Client: The target is an Actinomycetes polyketide cyclase / dehydrase and lipid transport protein.

Target sequence: MSGSPPFVDEHRITVGAPRERVWAAARDYCERSLVKDRDSPLFRLLGTEPRTGFTIAAQAPGKWLELEGRHRFAQYRLHFELDDLGGGSTGLAALTYADFPGLSGRVYRLLVVGSGGHRVAVRGMLRSISRSSRVD

Starting antibody Fv: VH: EVQLVQSGAEVKKPGSSVKVSCKASGGTLSNYIISWVRQAPGQGLEWMGGIVTDLGITNYAQKFQGRVTITADESTSTAYMELSSLRSEDTAVYYCARVGFGSRMIEIWGQGTLVTVSS VL: NFMLTQPHSVSESPGKTVTISCTRSSGSIGSNFVYWYQQRPGSAPTTVIYRNSNRSSGVPDRFSGSIDSSSNSASLTISGLKTEDEADYYCQSYDSSTYSIVFGGGTKLTVL

This is the structural model for those sequences.
Amino acid sequence: MSGSPPFVDEHRITVGAPRERVWAAARDYCERSLVKDRDSPLFRLLGTEPRTGFTIAAQAPGKWLELEGRHRFAQYRLHFELDDLGGGSTGLAALTYADFPGLSGRVYRLLVVGSGGHRVAVRGMLRSISRSSRVD
Amino acid sequence: EVQLVQSGAEVKKPGSSVKVSCKASGGTLSNYIISWVRQAPGQGLEWMGGIVTDLGITNYAQKFQGRVTITADESTSTAYMELSSLRSEDTAVYYCARVGFGSRMIEIWGQGTLVTVSS
Amino acid sequence: NFMLTQPHSVSESPGKTVTISCTRSSGSIGSNFVYWYQQRPGSAPTTVIYRNSNRSSGVPDRFSGSIDSSSNSASLTISGLKTEDEADYYCQSYDSSTYSIVFGGGTKLTVL
């Protein structure tokens, strides 16, 4: 695969914790919740590769973490980005890039992104990371 | 479609203060930075400062430290910039801008507010 | 506390190529993303290049951005110049040590 898939959207949250703690929480969340092998009927139906939906593609510790995956309707990348805002606080963003090939991909995009389901899922991820970073 | 709509033009006397408003229409200020940038006639863009809207954290350019106050009211989706002790060299168009975390890209510009300081 | 230096003006004929430089005074140009804004008289600026080299939606592909580590600079290149490209162009980056947005001084592009 050459080049990145097209930009889809970006979601942001402010976190009242230092960047180092938010990084640790984000990495733990991704490893525990997005990368670990899990048996899911939905993922099998979609034909996700990897089976869990994501693998870690690249990272710059303390700054960003990038995951990728694909299934029969989309090839996608999820990029978490951390920003020191001062005052012991961090800006956390999740950027989504995805290619939705063909008519079936466009229909899938409408059903998942157009419906708001993607937004809910990503914002849920951000809130989980935020909560975890503020607690030991 | 999100737009930043600023308050109207103002004419001020030296020594006074001006407060310019910036309202988000069709969107939110939450989880963004609102920055203020000014441009004197025939001059370049000059960053004045910004606010992390959710946390109230402000950062000001050293040139304006002590004269500028930036605030935000999330309930009305409105940010404000107040510049005190005005001088004739403060005559400029003042822009508000919504800035993303990490990237620090200016994503949306307001239409600009002309502030004229004359005796 | 770095500065971004741009030429004050550049000019070139329609159909030709122009490059506008943006040189960072201290620290690496690669430390933070560079953005390019176009401003026509009487209007607010608009983004043409984000994150060093990506075109904003609706920007023609004759606009391109690049980074050069050896000269510690960013460049905006406009090929196939059109009269509608006449505008002021600003580069922008971020100084993380002071939490400050930094603009270049601006470049007036004239298409003769």

Consultant: Every structure and binding effect here is a model's prediction, with nothing measured.

Client: Numbering each chain sequentially, heavy-chain Phe101 rests against target Arg12, Thr14, Leu85 and Gly91. Does F101Q make binding tighter or looser?

Consultant: Far looser, the model predicts, with no reliable pose. Glutamine probably cannot replace the ring's broad, nonpolar contact with the target's strands.

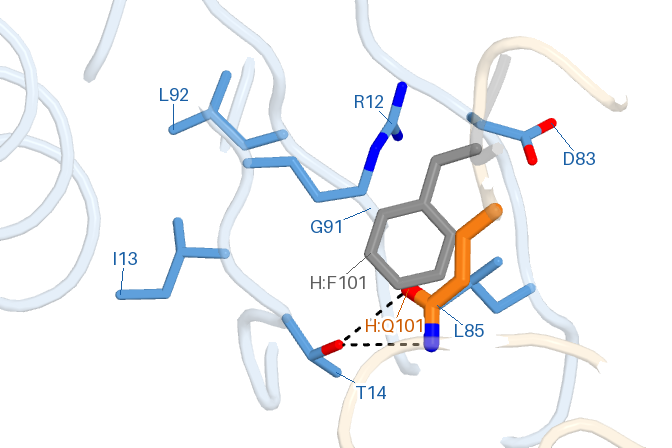
Heavy-chain F101Q near target Arg12, Thr14 and Leu85, with the old side chain gray, the new orange and target residues blue. Each close-up shows one of several predicted models, with close polar atoms joined by dashes; the discussion ignores those that don't recur across predictions.

Client: Heavy-chain Asn31 touches target Arg12 and Ile13 and hydrogen-bonds to Thr14's backbone. Light-chain Tyr99 lies along target Asp84 to Gly86, hydrogen-bonding to Asp84. Would N31D with Y99N disrupt binding?

Consultant: Yes, predicted binding is badly disrupted, and the complex is uncertain. Losing the tyrosine's reach is a plausible cause, but either mutation could be responsible.

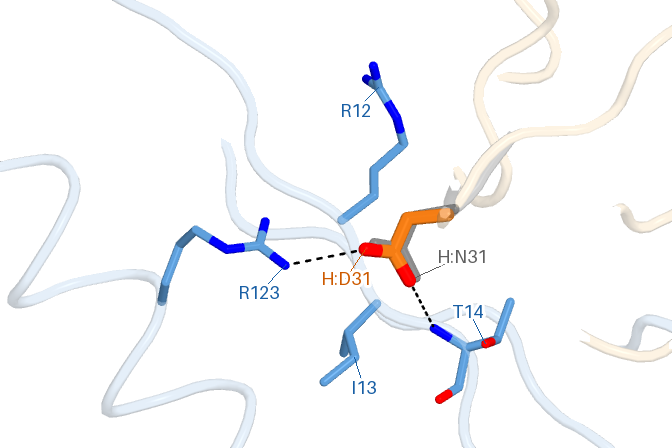
Heavy-chain N31D near target Arg12, Ile13 and Thr14.

Client: Heavy-chain Val52 touches target Leu85, and heavy-chain Gly102's backbone hydrogen-bonds to target Asp83. How do V52E and G102K affect the favourability of binding?

Consultant: It is predicted to fall steeply, leaving no trustworthy pose. A charge beside leucine or a long side chain replacing glycine could each be costly.

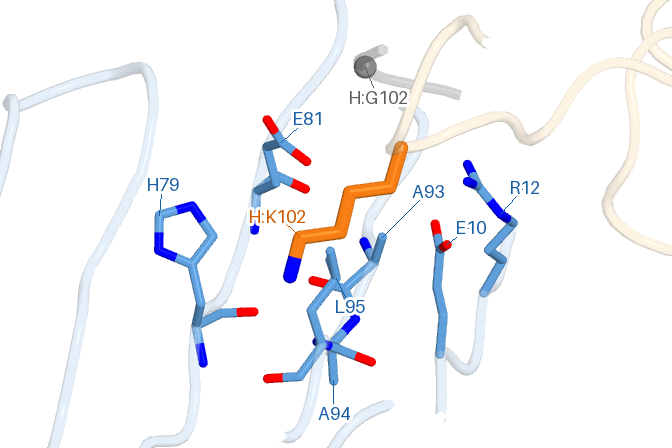
Heavy-chain G102K, overlaid on the earlier pose, near target Glu10, Arg12 and Glu81.

Client: Heavy-chain Gly100 only grazes target Arg12. Would G100D mature affinity?

Consultant: No, it severely erodes predicted affinity, and no clear pose emerges. Aspartate might seem to suit arginine, but nearby target Glu10 may repel it.

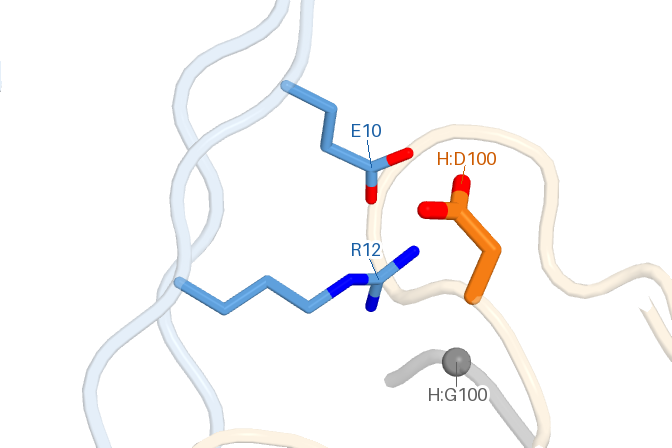
Heavy-chain G100D, overlaid on the earlier pose, near target Glu10 and Arg12.

Client: Heavy-chain Ile57 skims target Leu85, Gly86, Gly87 and Ser89. Does I57L tighten or loosen binding?

Consultant: Neither; it is predicted to bind about as well. Leucine settles against target Leu85 to Gly87, apparently without benefit, so the starting design remains our reference.

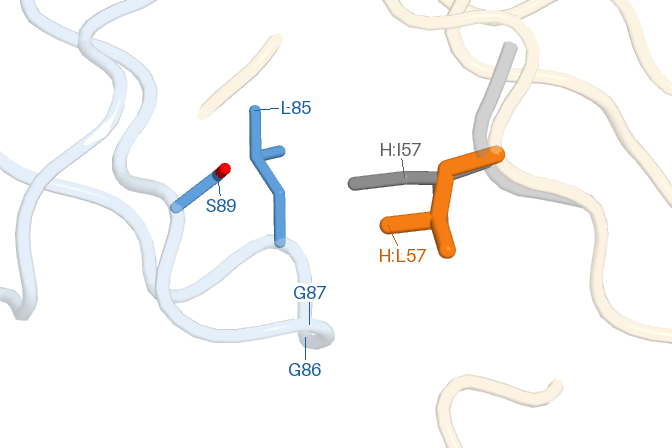
Heavy-chain I57L near target Leu85, Gly86 and Gly87.

Client: Would heavy-chain G102H, where the backbone bonds to target Asp83, disrupt binding?

Consultant: Yes, severely in the model, which cannot place the antibody reliably. Like lysine, histidine may be too bulky here.

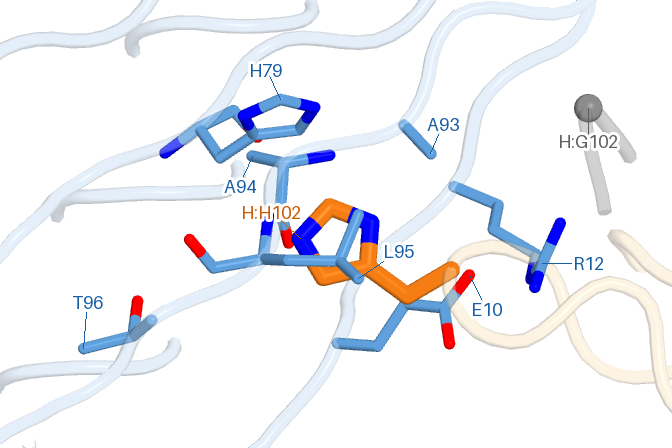
Heavy-chain G102H, overlaid on the earlier pose, near target Arg12, Ala93 and Leu95.

Client: How does heavy-chain G102A, at that same glycine, affect favourability?

Consultant: Predicted favourability goes up, and this becomes the reference. Alanine nestles against target Glu81 and Asp83, though the backbone bond is absent, and heavy-chain Phe101 now reaches Asp83 too. A methyl group seems to fill a space too small for larger side chains.

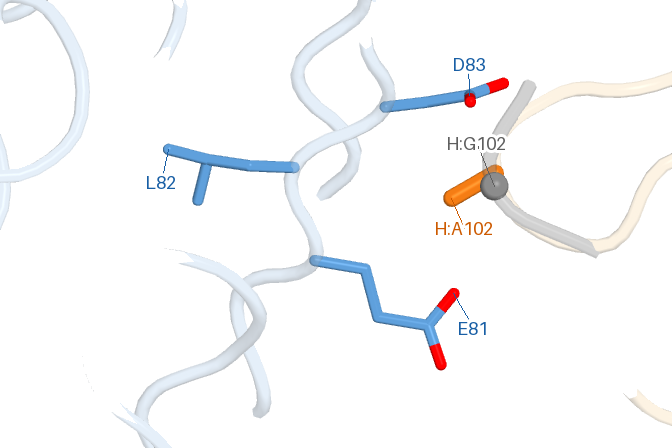
Heavy-chain G102A near target Glu81, Leu82 and Asp83.

Client: Heavy-chain Asn31 and Ile57 now touch target Arg12 and Gly86, respectively. Would N31S with I57R be affinity-maturing?

Consultant: No, computed affinity erodes sharply. Both contacts persist and heavy-chain Ala102 gains a backbone bond to target Asp83, but heavy-chain Arg98 now sits near target Arg12. Repulsion between those positive charges may contribute.

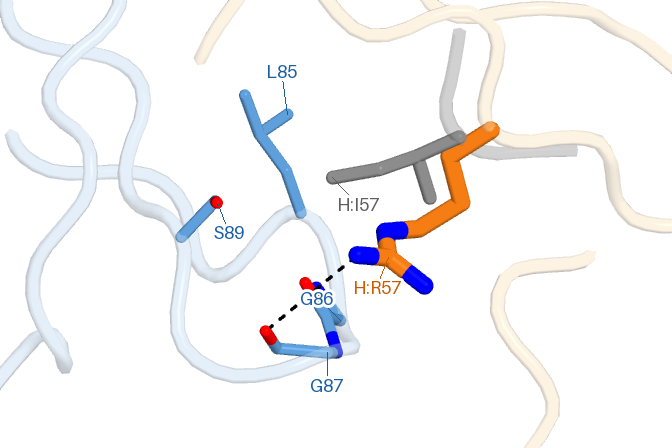
Heavy-chain I57R near target Leu85, Gly86 and Gly87.

Client: Does heavy-chain I57R alone, beside target Gly86, bind more tightly or more loosely than the reference?

Consultant: Much more loosely, by prediction. Arginine hydrogen-bonds to that glycine's backbone, but heavy-chain Phe101 and Ala102 lose their packing against target Asp83. The new bond may come at the expense of the central fit.

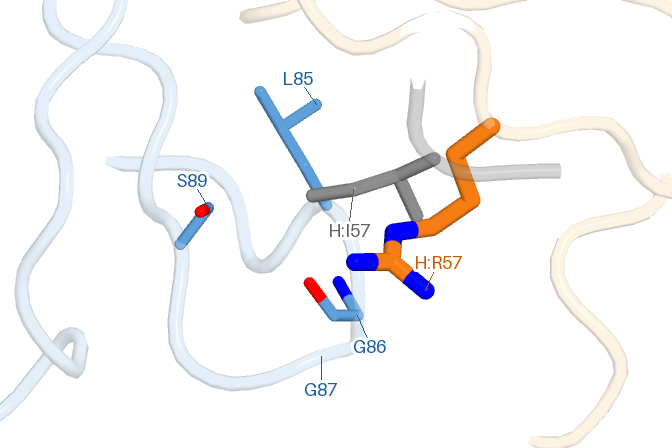
Heavy-chain I57R near target Gly86, Gly87 and Ser89.

Client: Heavy-chain Asn31 contacts target Arg12, while heavy-chain Ser103 just brushes target Glu81. Would N31S with S103P disrupt binding?

Consultant: No, predicted binding improves, and both join G102A in the reference. The new residues make only glancing contact. However, heavy-chain Asn59 bonds to target Leu85's backbone, heavy-chain Ile57 meets target Gly87, and heavy-chain Ala102 trades packing for a backbone bond to target Asp83. Heavy-chain Tyr32 loses its hold on target Arg12. Proline may stiffen CDR-H3 in a useful shape, though its effect isn't isolated.

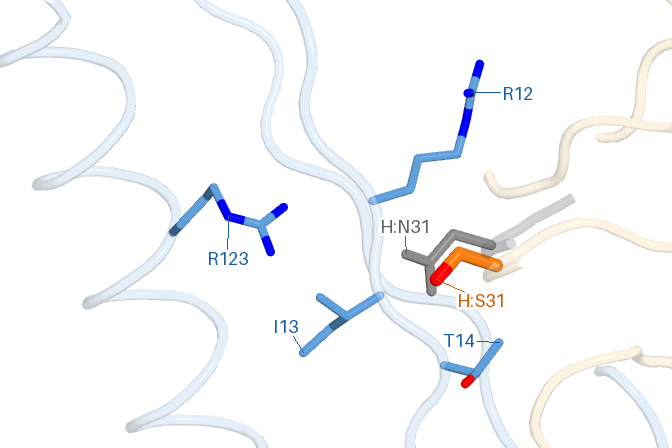
Heavy-chain N31S near target Arg12, Ile13 and Thr14.

Client: With heavy-chain Ile57 now against target Gly87, how does I57R affect favourability?

Consultant: It goes down in the model. Arginine reaches target Gly16 and bonds to the backbones of Gly87 and Gly88, while heavy-chain Asp54 stops packing against target Thr14. Again, gains at the edge may disturb the fit elsewhere.

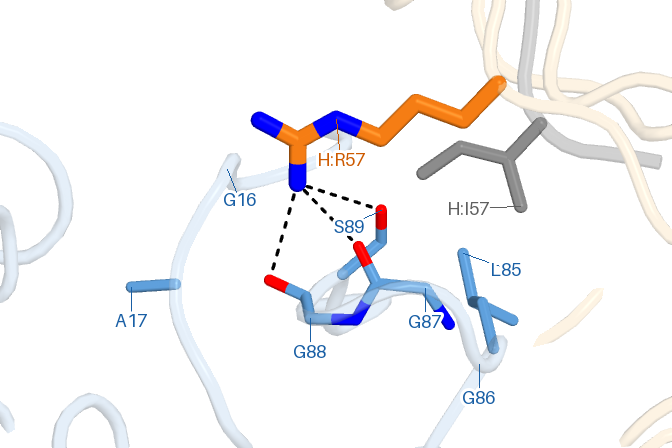
Heavy-chain I57R near target Gly16, Gly87 and Gly88.

Client: Heavy-chain Val99 has no lasting target contact, while light-chain Tyr99 covers target Asp84 to Gly86. Would V99I with Y99G mature affinity?

Consultant: No, predicted affinity drops steeply, with no dependable pose. Glycine offers neither the tyrosine's ring nor its hydroxyl, which is the likelier cause, although V99I may contribute.

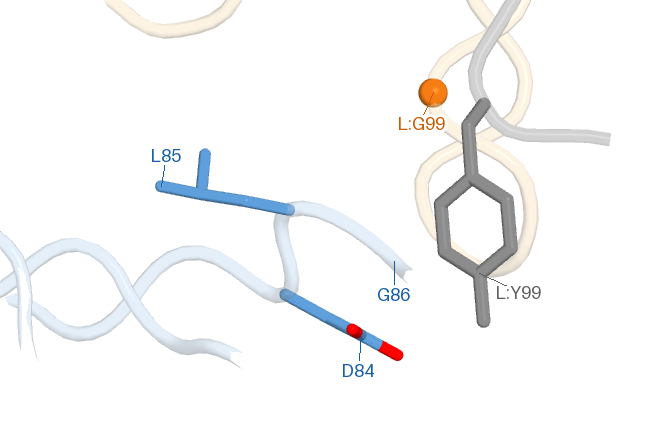
Light-chain Y99G, overlaid on the earlier pose, near target Asp84, Leu85 and Gly86.

Client: Heavy-chain Ser31 grazes target Arg12 to Thr14, and heavy-chain Val52 and Ile57 touch target Leu85 and Gly87, respectively. Do S31I, V52I and I57K together tighten or loosen binding?

Consultant: They greatly loosen predicted binding. The new isoleucines contact target Arg12 and Leu85, but lysine scarcely meets the target. Heavy-chain Asn59 and Phe101 lose their hydrogen bonds to target Leu85 and Arg12, so the added bulk may shift the antibody.

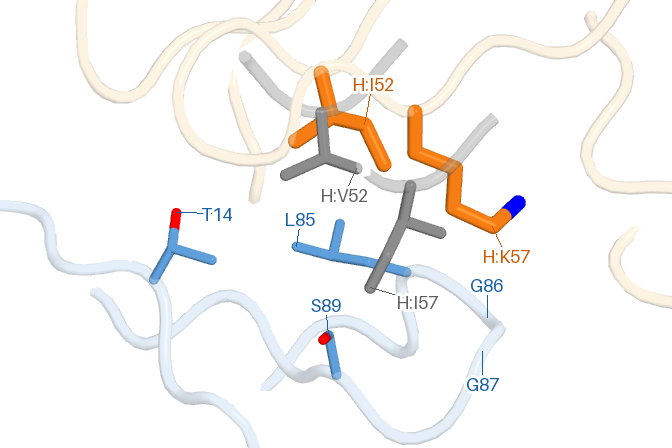
Heavy-chain I57K and V52I near target Thr14, Leu85 and Gly87.

Client: Heavy-chain Phe101 bonds through its backbone to target Arg12 and touches Arg12 to Thr14, Asp83, Leu85 and Gly91. Heavy-chain Pro103 skims target Glu81 and Asp83. Would F101T with P103R disrupt binding?

Consultant: Yes, modelled binding suffers badly. Arginine touches target Lys63 and forms a salt bridge with Glu81, but threonine merely brushes target Arg12, and heavy-chain Asn59 and Ala102 lose hydrogen bonds. The salt bridge probably cannot repay the missing ring.

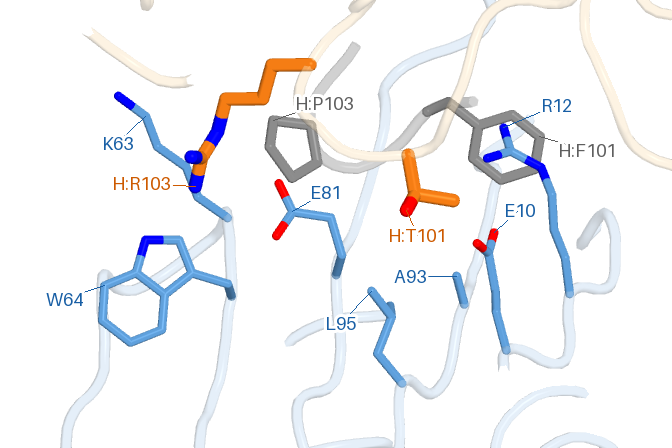
Heavy-chain F101T and P103R near target Arg12, Lys63 and Glu81, with the old binder overlaid on the new pose.

Client: Heavy-chain Tyr32 lightly touches target Arg12. Heavy-chain Arg104 forms a salt bridge with target Asp83 and bonds to Asp84's backbone. How do Y32E and R104V affect favourability?

Consultant: It plunges in the prediction, and the pose is unresolved. Valine can make neither of arginine's polar contacts, a likely cost, but Y32E may share the blame.

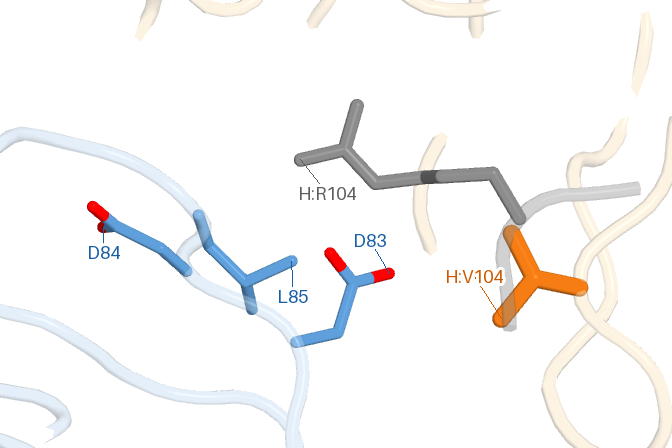
Heavy-chain R104V, overlaid on the earlier pose, near target Asp83, Asp84 and Leu85.

Client: Heavy-chain Asp54 hydrogen-bonds to target Thr14, as light-chain Tyr99 does to target Asp84. Would D54F with Y99N be affinity-maturing?

Consultant: No, expected affinity erodes greatly, without a convincing pose. Phenylalanine cannot keep aspartate's bond, and asparagine probably falls short of tyrosine's contacts; their effects can't be separated.

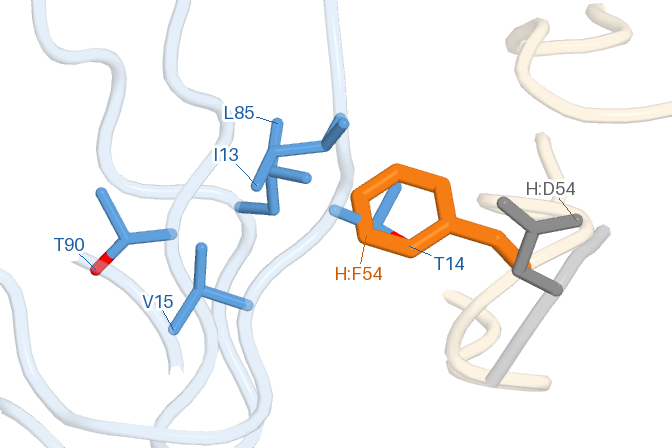
Heavy-chain D54F, overlaid on the earlier pose, near target Ile13, Thr14 and Val15.

Client: Heavy-chain Ile57 touches target Gly87, while heavy-chain Val99 and Gly100 make no consistent contact. Do I57R, V99T and G100K together give tighter or looser binding?

Consultant: Tighter than the reference, by prediction, so all three are kept. Lysine forms a salt bridge with target Glu10, despite lying against positive Arg12. The new arginine bonds to target Leu85's backbone and touches Gly86 and Gly87, while threonine stays out of steady contact. Heavy-chain Asp54 and Asn59 lose hydrogen bonds, and Phe101 leaves target Asp83. Since I57R alone hurts, the other two mutations appear to make the difference, plausibly through the salt bridge.

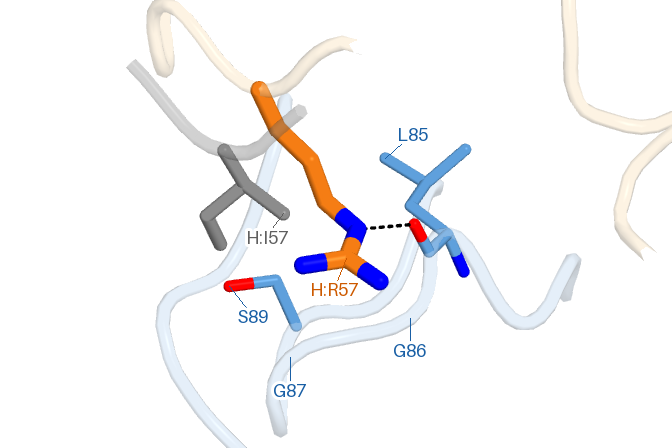
Heavy-chain I57R near target Leu85, Gly86 and Gly87.

Client: Which design is best overall?

Consultant: That one, which is predicted to bind far better than the start. It carries heavy-chain N31S, I57R, V99T, G100K, G102A and S103P.

Its sequence: VH: EVQLVQSGAEVKKPGSSVKVSCKASGGTLSSYIISWVRQAPGQGLEWMGGIVTDLGRTNYAQKFQGRVTITADESTSTAYMELSSLRSEDTAVYYCARTKFAPRMIEIWGQGTLVTVSS VL: NFMLTQPHSVSESPGKTVTISCTRSSGSIGSNFVYWYQQRPGSAPTTVIYRNSNRSSGVPDRFSGSIDSSSNSASLTISGLKTEDEADYYCQSYDSSTYSIVFGGGTKLTVL

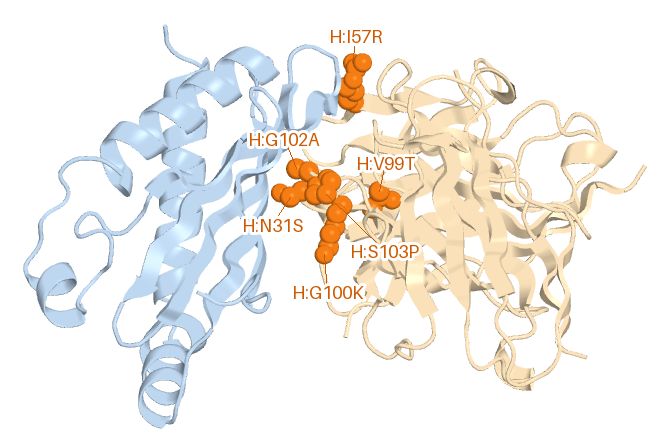
The final complex, with the target pale blue, the antibody pale orange and changed side chains as orange spheres.

Client: What does this target want from a binder?

Consultant: The predictions favour an interface centred on heavy-chain CDR-H3: aromatic Phe101 across target Arg12, Thr14 and Leu85, a small alanine at 102, and positive side chains at 100 and 104 facing target Glu10 and Asp83. Heavy-chain Pro103 may brace that loop. Around it, they favour light-chain Tyr99 along target Asp84 to Gly86, compact, nonpolar heavy-chain Val52 on target Leu85, and heavy-chain Asp54 and Leu55 on target Thr14. Of these, only Phe101 and Ala102 are directly supported by single mutations.

They disfavour removing either aromatic ring, bulk at heavy-chain 102 and negative charge at heavy-chain 100. Arginine at heavy-chain 57 fares well only alongside V99T and G100K, so judge any new hydrogen bond by what the rest of the interface gives up.